# Substitutions in a minibinder against a Prosthecobacter double zinc ribbon

The target is a double zinc ribbon protein from Prosthecobacter, possibly a single domain of it.

Target sequence: MSAEATKLRSEIAEAEKRLAALESRPGLTPVIRHQIEKAKEGLRDMRIKLAGMEPRSTPPCHICGGKVPAGWLVCEACTREVPARLMMIWKSASHYHHAAAANKQPTIQLAERERLAAEAIYSHLRQHSSAIL

Starting binder: PSEEELARLSPEELARLIKRESDRAVAELRRRGDPEAAREVELNYAPVRAIVESGGAYSPEAKVKHVAHFLQFIRVMLA

Backbone model:
């Protein structure tokens, strides 16, 4: 682990503490909500930067920059906010895409369906989870 | 049905099952005024039908797994 990565992890931890303090304030005014949004954007950017410094890591969450477990689309926290229908549409598209690939069947349309289903999840999360709700 | 119950079905029985359940779900979702969910069921039926009707391209165990997944997909769409 590089010294730069260690320093960035410390900066991420400090930013996480600041965000938690903002989110715990009584009376979430529009100013405080805007500050929360900005803090989340900064955290996402730092996590993406850290992921680029570490070899062979999984890609960071497209929404918050957090760790994405193997085989998941987004991190655990974001996954909890995805409606069951959207999650199932994506799981099914992924399921048939990978089944076709494993059995040497045509994959182009199935891969496109998986991509579109993932984008629907990302669009939902951008609109409903972090900055606006 | 469980994967164990599905494993007892022939490919022809699996094909009839997924067709019946797809048609029922599509009709119900349209009746509820949810044509987008009905469309999703139709889109998911095509690949599972292709798997079941593939002959030897998929193992019997794989066919059962994909049918079970399709039935769960329908359950979620109807919830």
């Amino acid at each position: 682990m590089s010294a730069e990565a260690t320093k960035l992890r410390s900066e991420i931890a400090e930013a996480e503490k600041r965000l938690a303090a903002l989110e715990s304030r009584p009376g979430l005014t529009p100013v405080i909500r805007h500050q929360i949004e900005k803090a989340k954007e900064g955290l996402r950017d730092m996590r993406i930067k850290l992921a680029g410094m570490e070899p062979r890591s999984t890609p960071p969450c497209h929404i918050c920059g957090g760790k994405v477990p193997a085989g998941w689309l987004v991190c655990e926290a974001c996954t909890r906010e995805v409606p069951a229908r959207l999650m199932m549409i994506w799981k099914s598209a992924s399921h048939y895409h990978h089944a076709a690939a494993a059995n040497k069947q045509p994959t182009i349309q199935l891969a496109e369906r998986e991509r579109l289903a993932a984008e629907a999840i990302y669009s939902h999360l951008r609109q409903h989870s972090s900055a606006i709700l | 049905p469980s994967e164990e119950e599905l494993a007892r079905l022939s490919p022809e029985e699996l094909a009839r099952l997924i067709k019946r359940e797809s048609d029922r779900a599509v009709a119900e979702l349209r009746r509820r005024g949810d044509p987008e969910a009905a469309r999703e069921v139709e889109l998911n039926y095509a690949p599972v039908r292709a798997i079941v009707e593939s002959g030897g391209a998929y193992s019997p165990e794989a066919k059962v797994k994909h049918v079970a997944h399709f039935l769960q997909f329908i359950r979620v769409m109807l919830a």

Nothing here was measured: the structures are predictions, and every statement about binding is inferred from them.

## Design 1: H69M

H69, on the binder's fourth helix, hydrogen-bonded to the target's S92 and packed against S92, H95 and Y96. With methionine there, the modelled interaction got stronger, and this design became the parent. M69 kept the packing but gave up the hydrogen bond, suggesting that a flexible, nonpolar side chain suited this helical surface better than a polar ring.

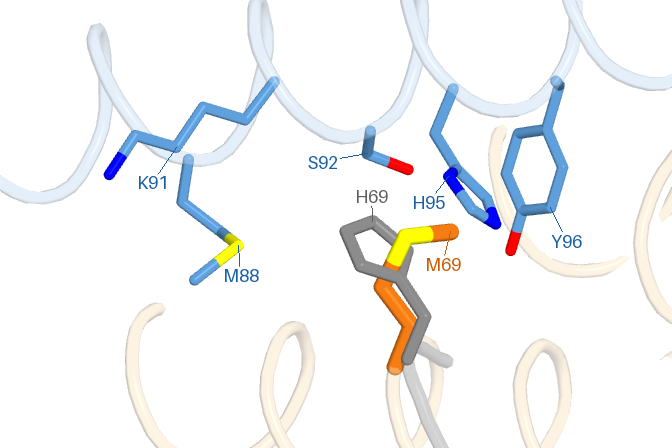
H69M beside the target's M88, K91, S92, H95 and Y96, with the old side chain gray, the new one orange and target residues blue. Dashes in these pictures mark polar contacts in a single prediction; the description keeps to bonds found in a majority of the models.

## Design 2: A57G

A57, in a binder loop, only grazed the target's N103 and Q105. Predicted binding was essentially unchanged, so the parent stayed. G57 still brushed N103, the binder's Y58 lost Q105, and backbone hydrogen bonds appeared elsewhere. The alanine methyl probably contributed little.

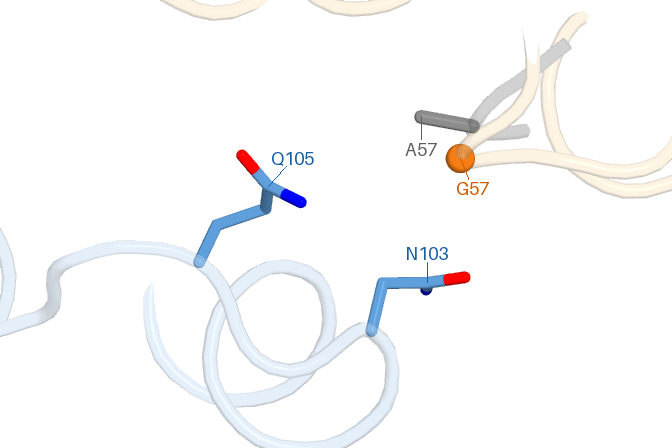
A57G near the target's N103 and Q105.

## Design 3: L29Y

L29, on the binder's second helix, made slight contact with the target's R85. Predicted affinity fell, and the substitution was dropped. Y29 packed against R85, but the binder's V76 lost its packing on that arginine and M77 lost its backbone hydrogen bond to it. The ring may have disturbed an already well-held residue.

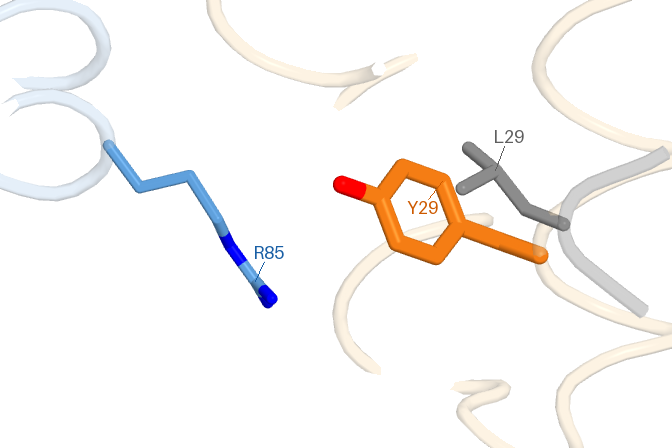
L29Y next to the target's R85.

## Design 4: L43R

L43, on the binder's third helix, lay against the target's R113. Arginine was predicted to be tolerated but offered no gain, and the parent was retained. R43 scarcely reached R113, as might be expected of like charges. A new hydrogen bond from the binder's N44 to the target's Y96 may have compensated.

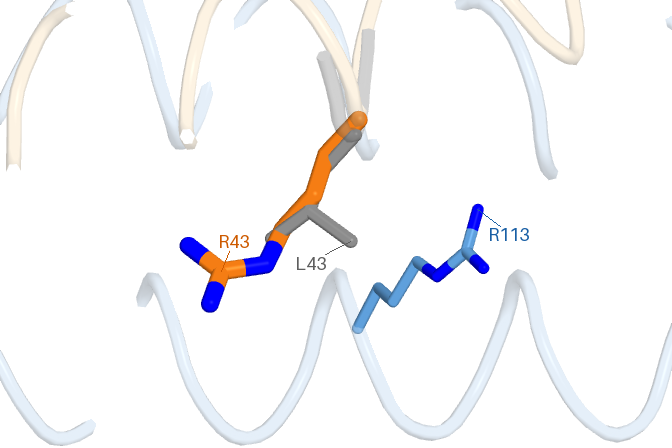
L43R next to the target's R113.

## Design 5: A57H + M69Y

In the parent, A57 skimmed the target's N103 and Q105, while M69 rested on S92, H95 and Y96. The pair was predicted to bind more weakly and was discarded. H57 remained peripheral, whereas Y69 left the target's Y96 and reached M88 and K91. The binder's Y58 also lost the target's A99. The shift at 69 is a plausible cause, although neither substitution was tested alone.

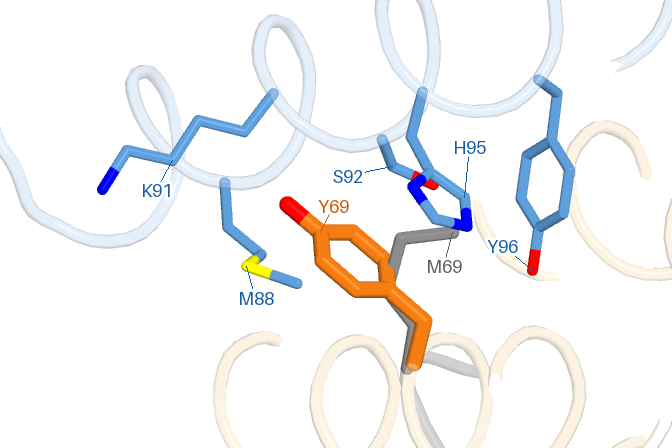
M69Y with the target's M88, K91, S92, H95 and Y96.

## Design 6: E40M + M69Y + F70L

E40, on the binder's third helix, packed against the target's I89. On the fourth helix, M69 covered the target's S92, H95 and Y96, and F70 grazed Y96. Predicted binding was greatly reduced, and none of these was kept. The binder could not be placed reliably, leaving no contacts to interpret and no way to single out one substitution.

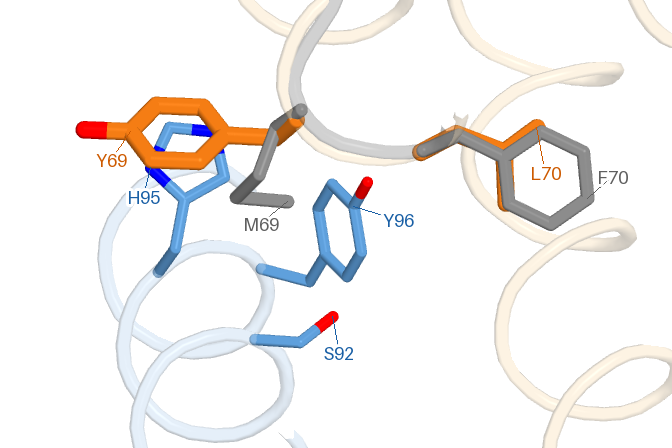
M69Y + F70L near the target's S92, H95 and Y96.

## Design 7: E40R + F70K

The binder's E40 leaned on the target's I89, and F70 lay at the fringe of Y96. Predicted affinity fell sharply, so the parent stood. R40 and K70 made much the same contacts as before, which does not explain the loss. Added positive charge may have been unwelcome on a target face carrying R85, K91 and R113, or losing F70 may have loosened the binder's own packing.

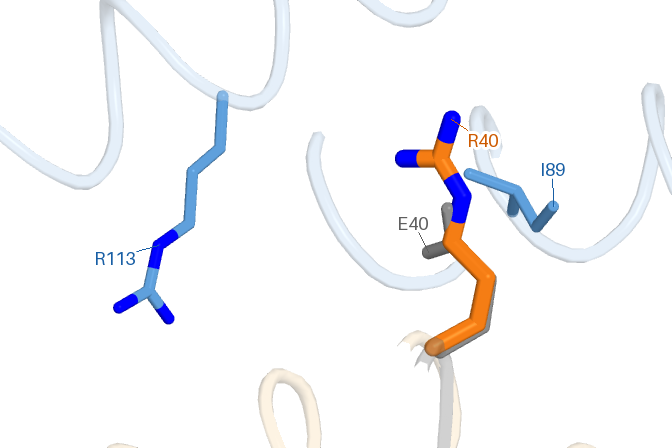
E40R with the target's I89 and R113.

## Design 8: V76Y

V76, late in the binder's fourth helix, sat against the target's A84, R85 and M88. The modelled interaction got weaker, and valine was retained. Y76 kept those neighbours and hydrogen-bonded to the backbone of R85. However, the binder's M77 lost its backbone hydrogen bond to R85, and M69 came off the target's S92. The larger side chain probably unsettled the helix's fit.

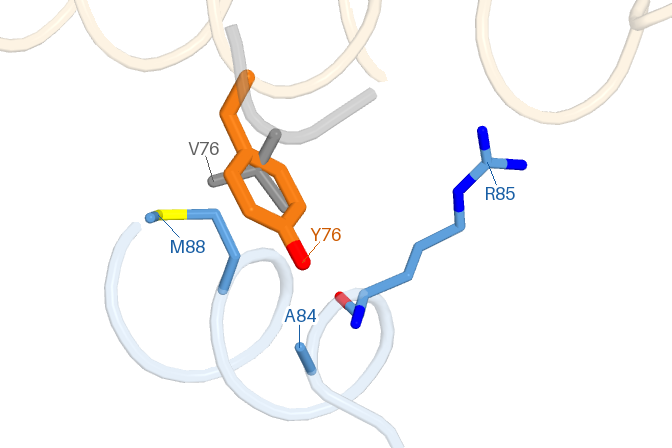
V76Y against the target's A84, R85 and M88.

## Design 9: F73W

F73, in the middle of the binder's fourth helix, packed against the target's M88, I89 and S92. Tryptophan was predicted to be severely damaging and was rejected. No dependable bound arrangement emerged, so the reason is uncertain, but the indole may simply have been too large for the space between the helices.

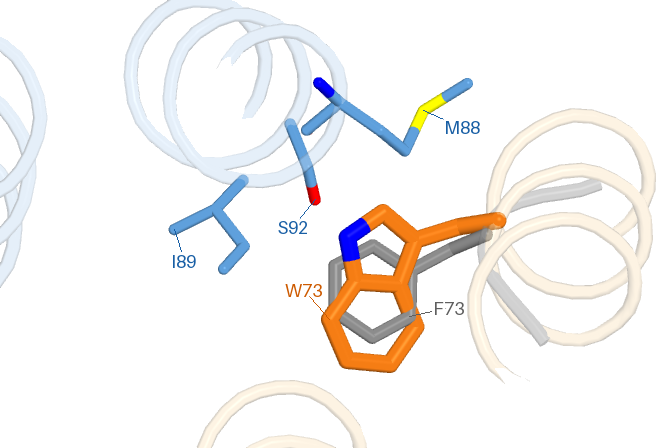
F73W laid onto the parent's pose, with the target's M88, I89 and S92.

## Design 10: N44E + F73Y

N44, on the binder's third helix, hydrogen-bonded to the target's S92, and F73 nestled among M88, I89 and S92. This design was predicted to bind far more weakly and was set aside. Yet E44 kept the hydrogen bond, packed on Y96 and formed a salt bridge with R113, while Y73 kept the same neighbours. The binder's M69 lost S92 and Y58 lost A99. Burying a hydroxyl or carboxylate may have cost more than the new contacts returned.

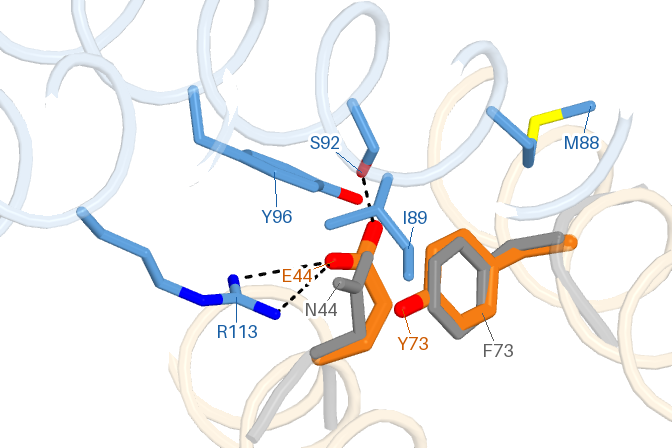
N44E + F73Y among the target's M88, I89, S92, Y96 and R113.

## Design 11: D34N + E40Y + N44Q

The binder's loop residue D34 formed a salt bridge with the target's R85, E40 touched I89, and N44 hydrogen-bonded to S92. The modelled interaction became much weaker, and the parent was kept. The prediction gave no trustworthy placement. Removing acidic side chains opposite a basic surface could have mattered, but so could the added bulk at 40 and 44.

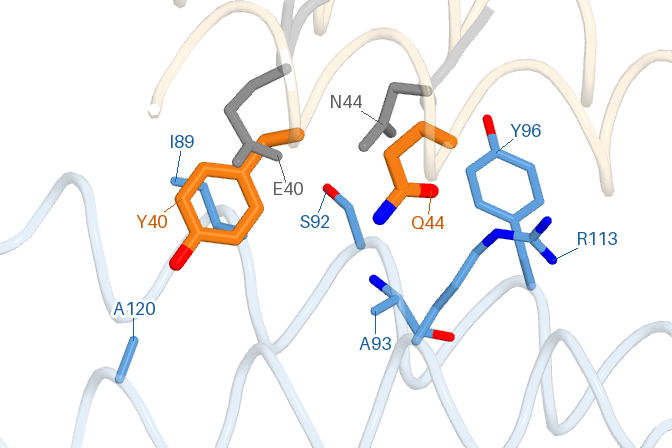
E40Y + N44Q near the target's I89, S92, A93, Y96, R113 and A120.

## Design 12: N44H + M69Y + M77F

The binder's N44 and M69 both met the target's S92, with M69 also on H95 and Y96. M77, near the end of the fourth helix, packed against the target's R85 and I89 and made a backbone hydrogen bond to R85. Predicted affinity dropped steeply, and the combination was abandoned. F77 preserved its contacts, but H44 traded its hydrogen bond for packing on I89, S92 and A93, and Y69 retained only H95. The rings at 44 and 69 may have crowded the area around S92.

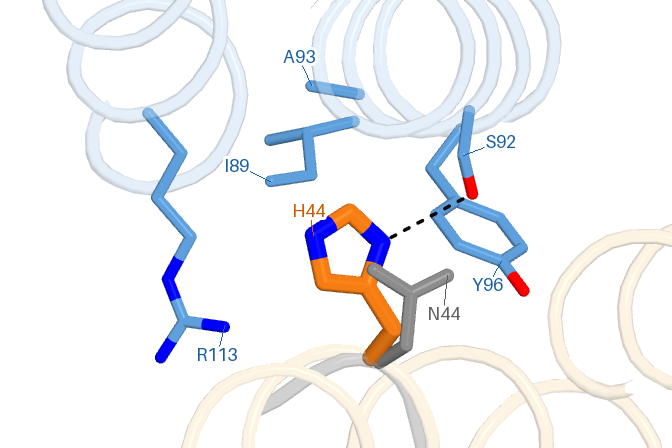
N44H with the target's I89, S92, A93, Y96 and R113.

## Design 13: H66D + F73L

H66, on the binder's fourth helix, hydrogen-bonded to the target's H95 and packed against H95, Y96 and A99. F73 contacted M88, I89 and S92. Predicted binding stayed about level, and the parent was not replaced. D66 kept the hydrogen bond and Y96 contact, while L73 touched only M88. The binder's M69 and Q72 gained the target's M88 and Y58 gained A100, but P47 and I51 left Y96. The interface apparently resettled around the smaller residues.

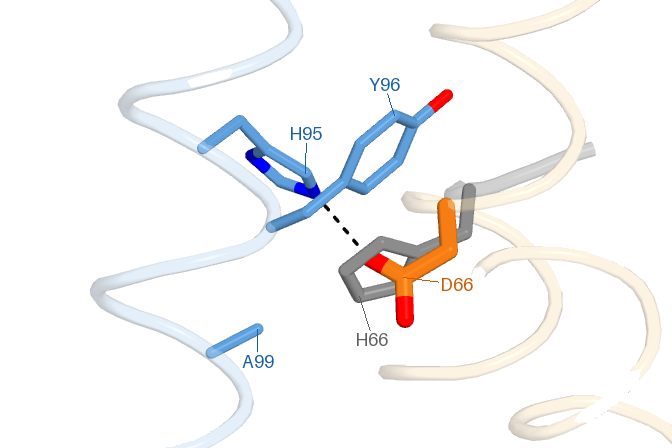
H66D beside the target's H95, Y96 and A99.

## Design 14: P47Y + M69F

P47, on the binder's third helix, packed against the target's Y96, as did M69, which also met S92 and H95. Predicted binding was reduced, so neither substitution went forward. Y47 extended to L110 and R113, but F69 moved off Y96 toward M88 and K91, as tyrosine had in design 5. The binder's V48 also lost Y96, and Y58 lost A99 and Q105. A six-membered ring at 69 may fit poorly, although Y47 could share the blame.

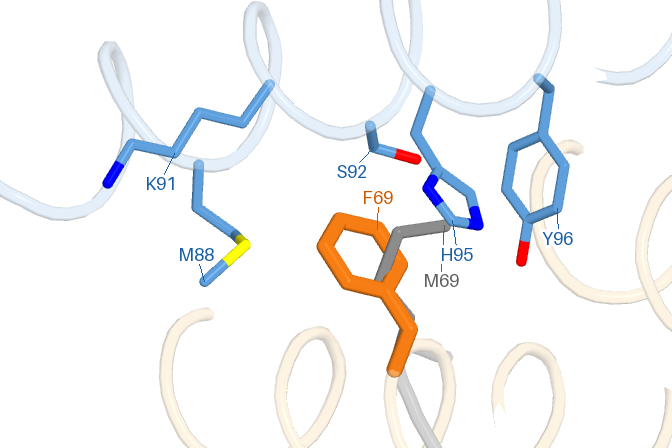
M69F with the target's M88, K91, S92, H95 and Y96.

## Design 15: P47H + A57T

The binder's P47 rested on the target's Y96, and A57 hardly met N103 and Q105. Predicted affinity rose, making this the new parent. H47 packed against Y96 and L110, T57 packed against Q105, and the binder's N44 gained a hydrogen bond to Y96. Broader coverage around Y96 probably helped, and replacing a helical proline may have too, but the substitutions were not separated.

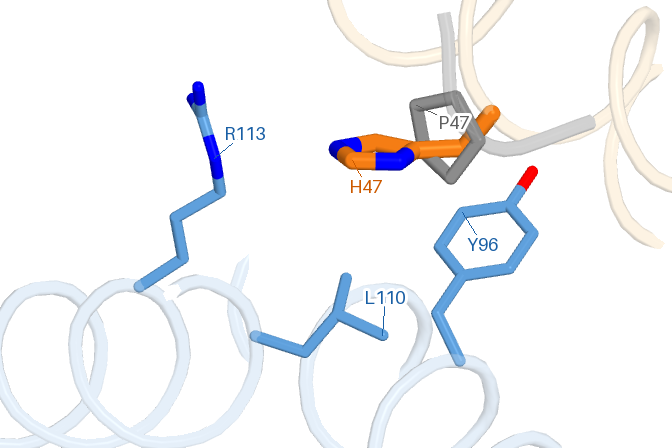
P47H among the target's Y96, L110 and R113.

## Design 16: T57A + H66S + Q72S

In the parent, T57 packed against the target's Q105, H66 against H95 and Y96, and Q72, on the fourth helix, against M88. Together the substitutions were predicted to be advantageous, and all were kept. S66 hydrogen-bonded to H95, while A57 and S72 made only glancing contacts. The binder's H47 gained the target's R113, Y58 gained A100, and S59 made a backbone hydrogen bond to N103, although F73 lost S92. Smaller side chains may have let the loop settle closer, and threonine at 57 was evidently dispensable in this setting.

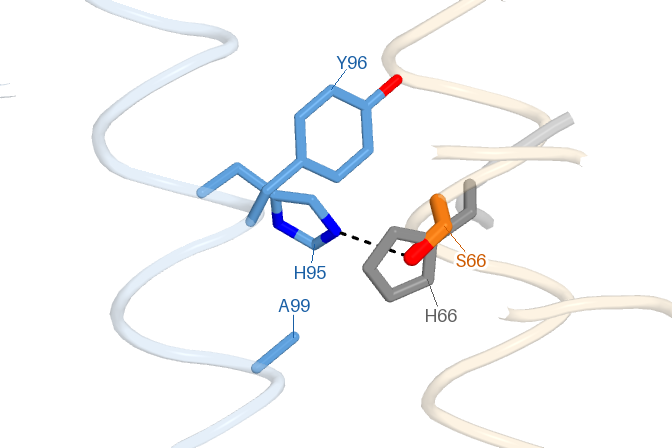
H66S beside the target's H95, Y96 and A99.

## What this target wants from a binder

Design 16 was the best overall. It carried P47H + H66S + H69M + Q72S relative to the start, had a confidently modelled interface, and was predicted to bind far more tightly.

Final binder: PSEEELARLSPEELARLIKRESDRAVAELRRRGDPEAAREVELNYAHVRAIVESGGAYSPEAKVKSVAMFLSFIRVMLA

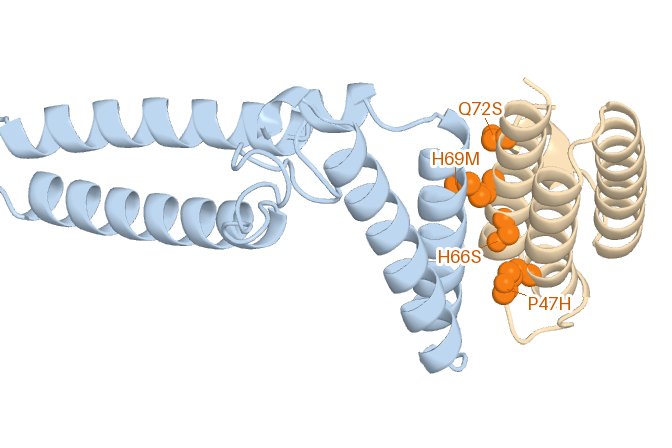
The final complex, with the target pale blue, the binder pale orange and side chains that differ from the start shown as orange spheres.

The predictions favor a nonpolar strip on the binder's fourth helix, with M69 on the target's K91, S92 and H95, F73 on M88 and I89, and V76 and M77 around R85. On the third helix, they favor N44, H47, V48 and I51 gathered around the target's Y96, with asparagine and histidine supplying hydrogen bonds to S92, Y96 and R113. The binder's D34 pairs with R85, E40 rests on I89, and Y58 and S59 hold the end near N103. Small polar residues suit 66 and 72, at least in combination, while 43 and 57 appear more forgiving.

The predictions disfavor added bulk at binder positions 29, 73 and 76, where single aromatic substitutions each reduced modelled binding. Tyrosine or phenylalanine at 69, and loss of the acids at 34 or 40, also look worth avoiding, though these were only seen alongside other changes. On this surface, the predictions favor side chains that fit without displacing their neighbours over ones that merely add contacts.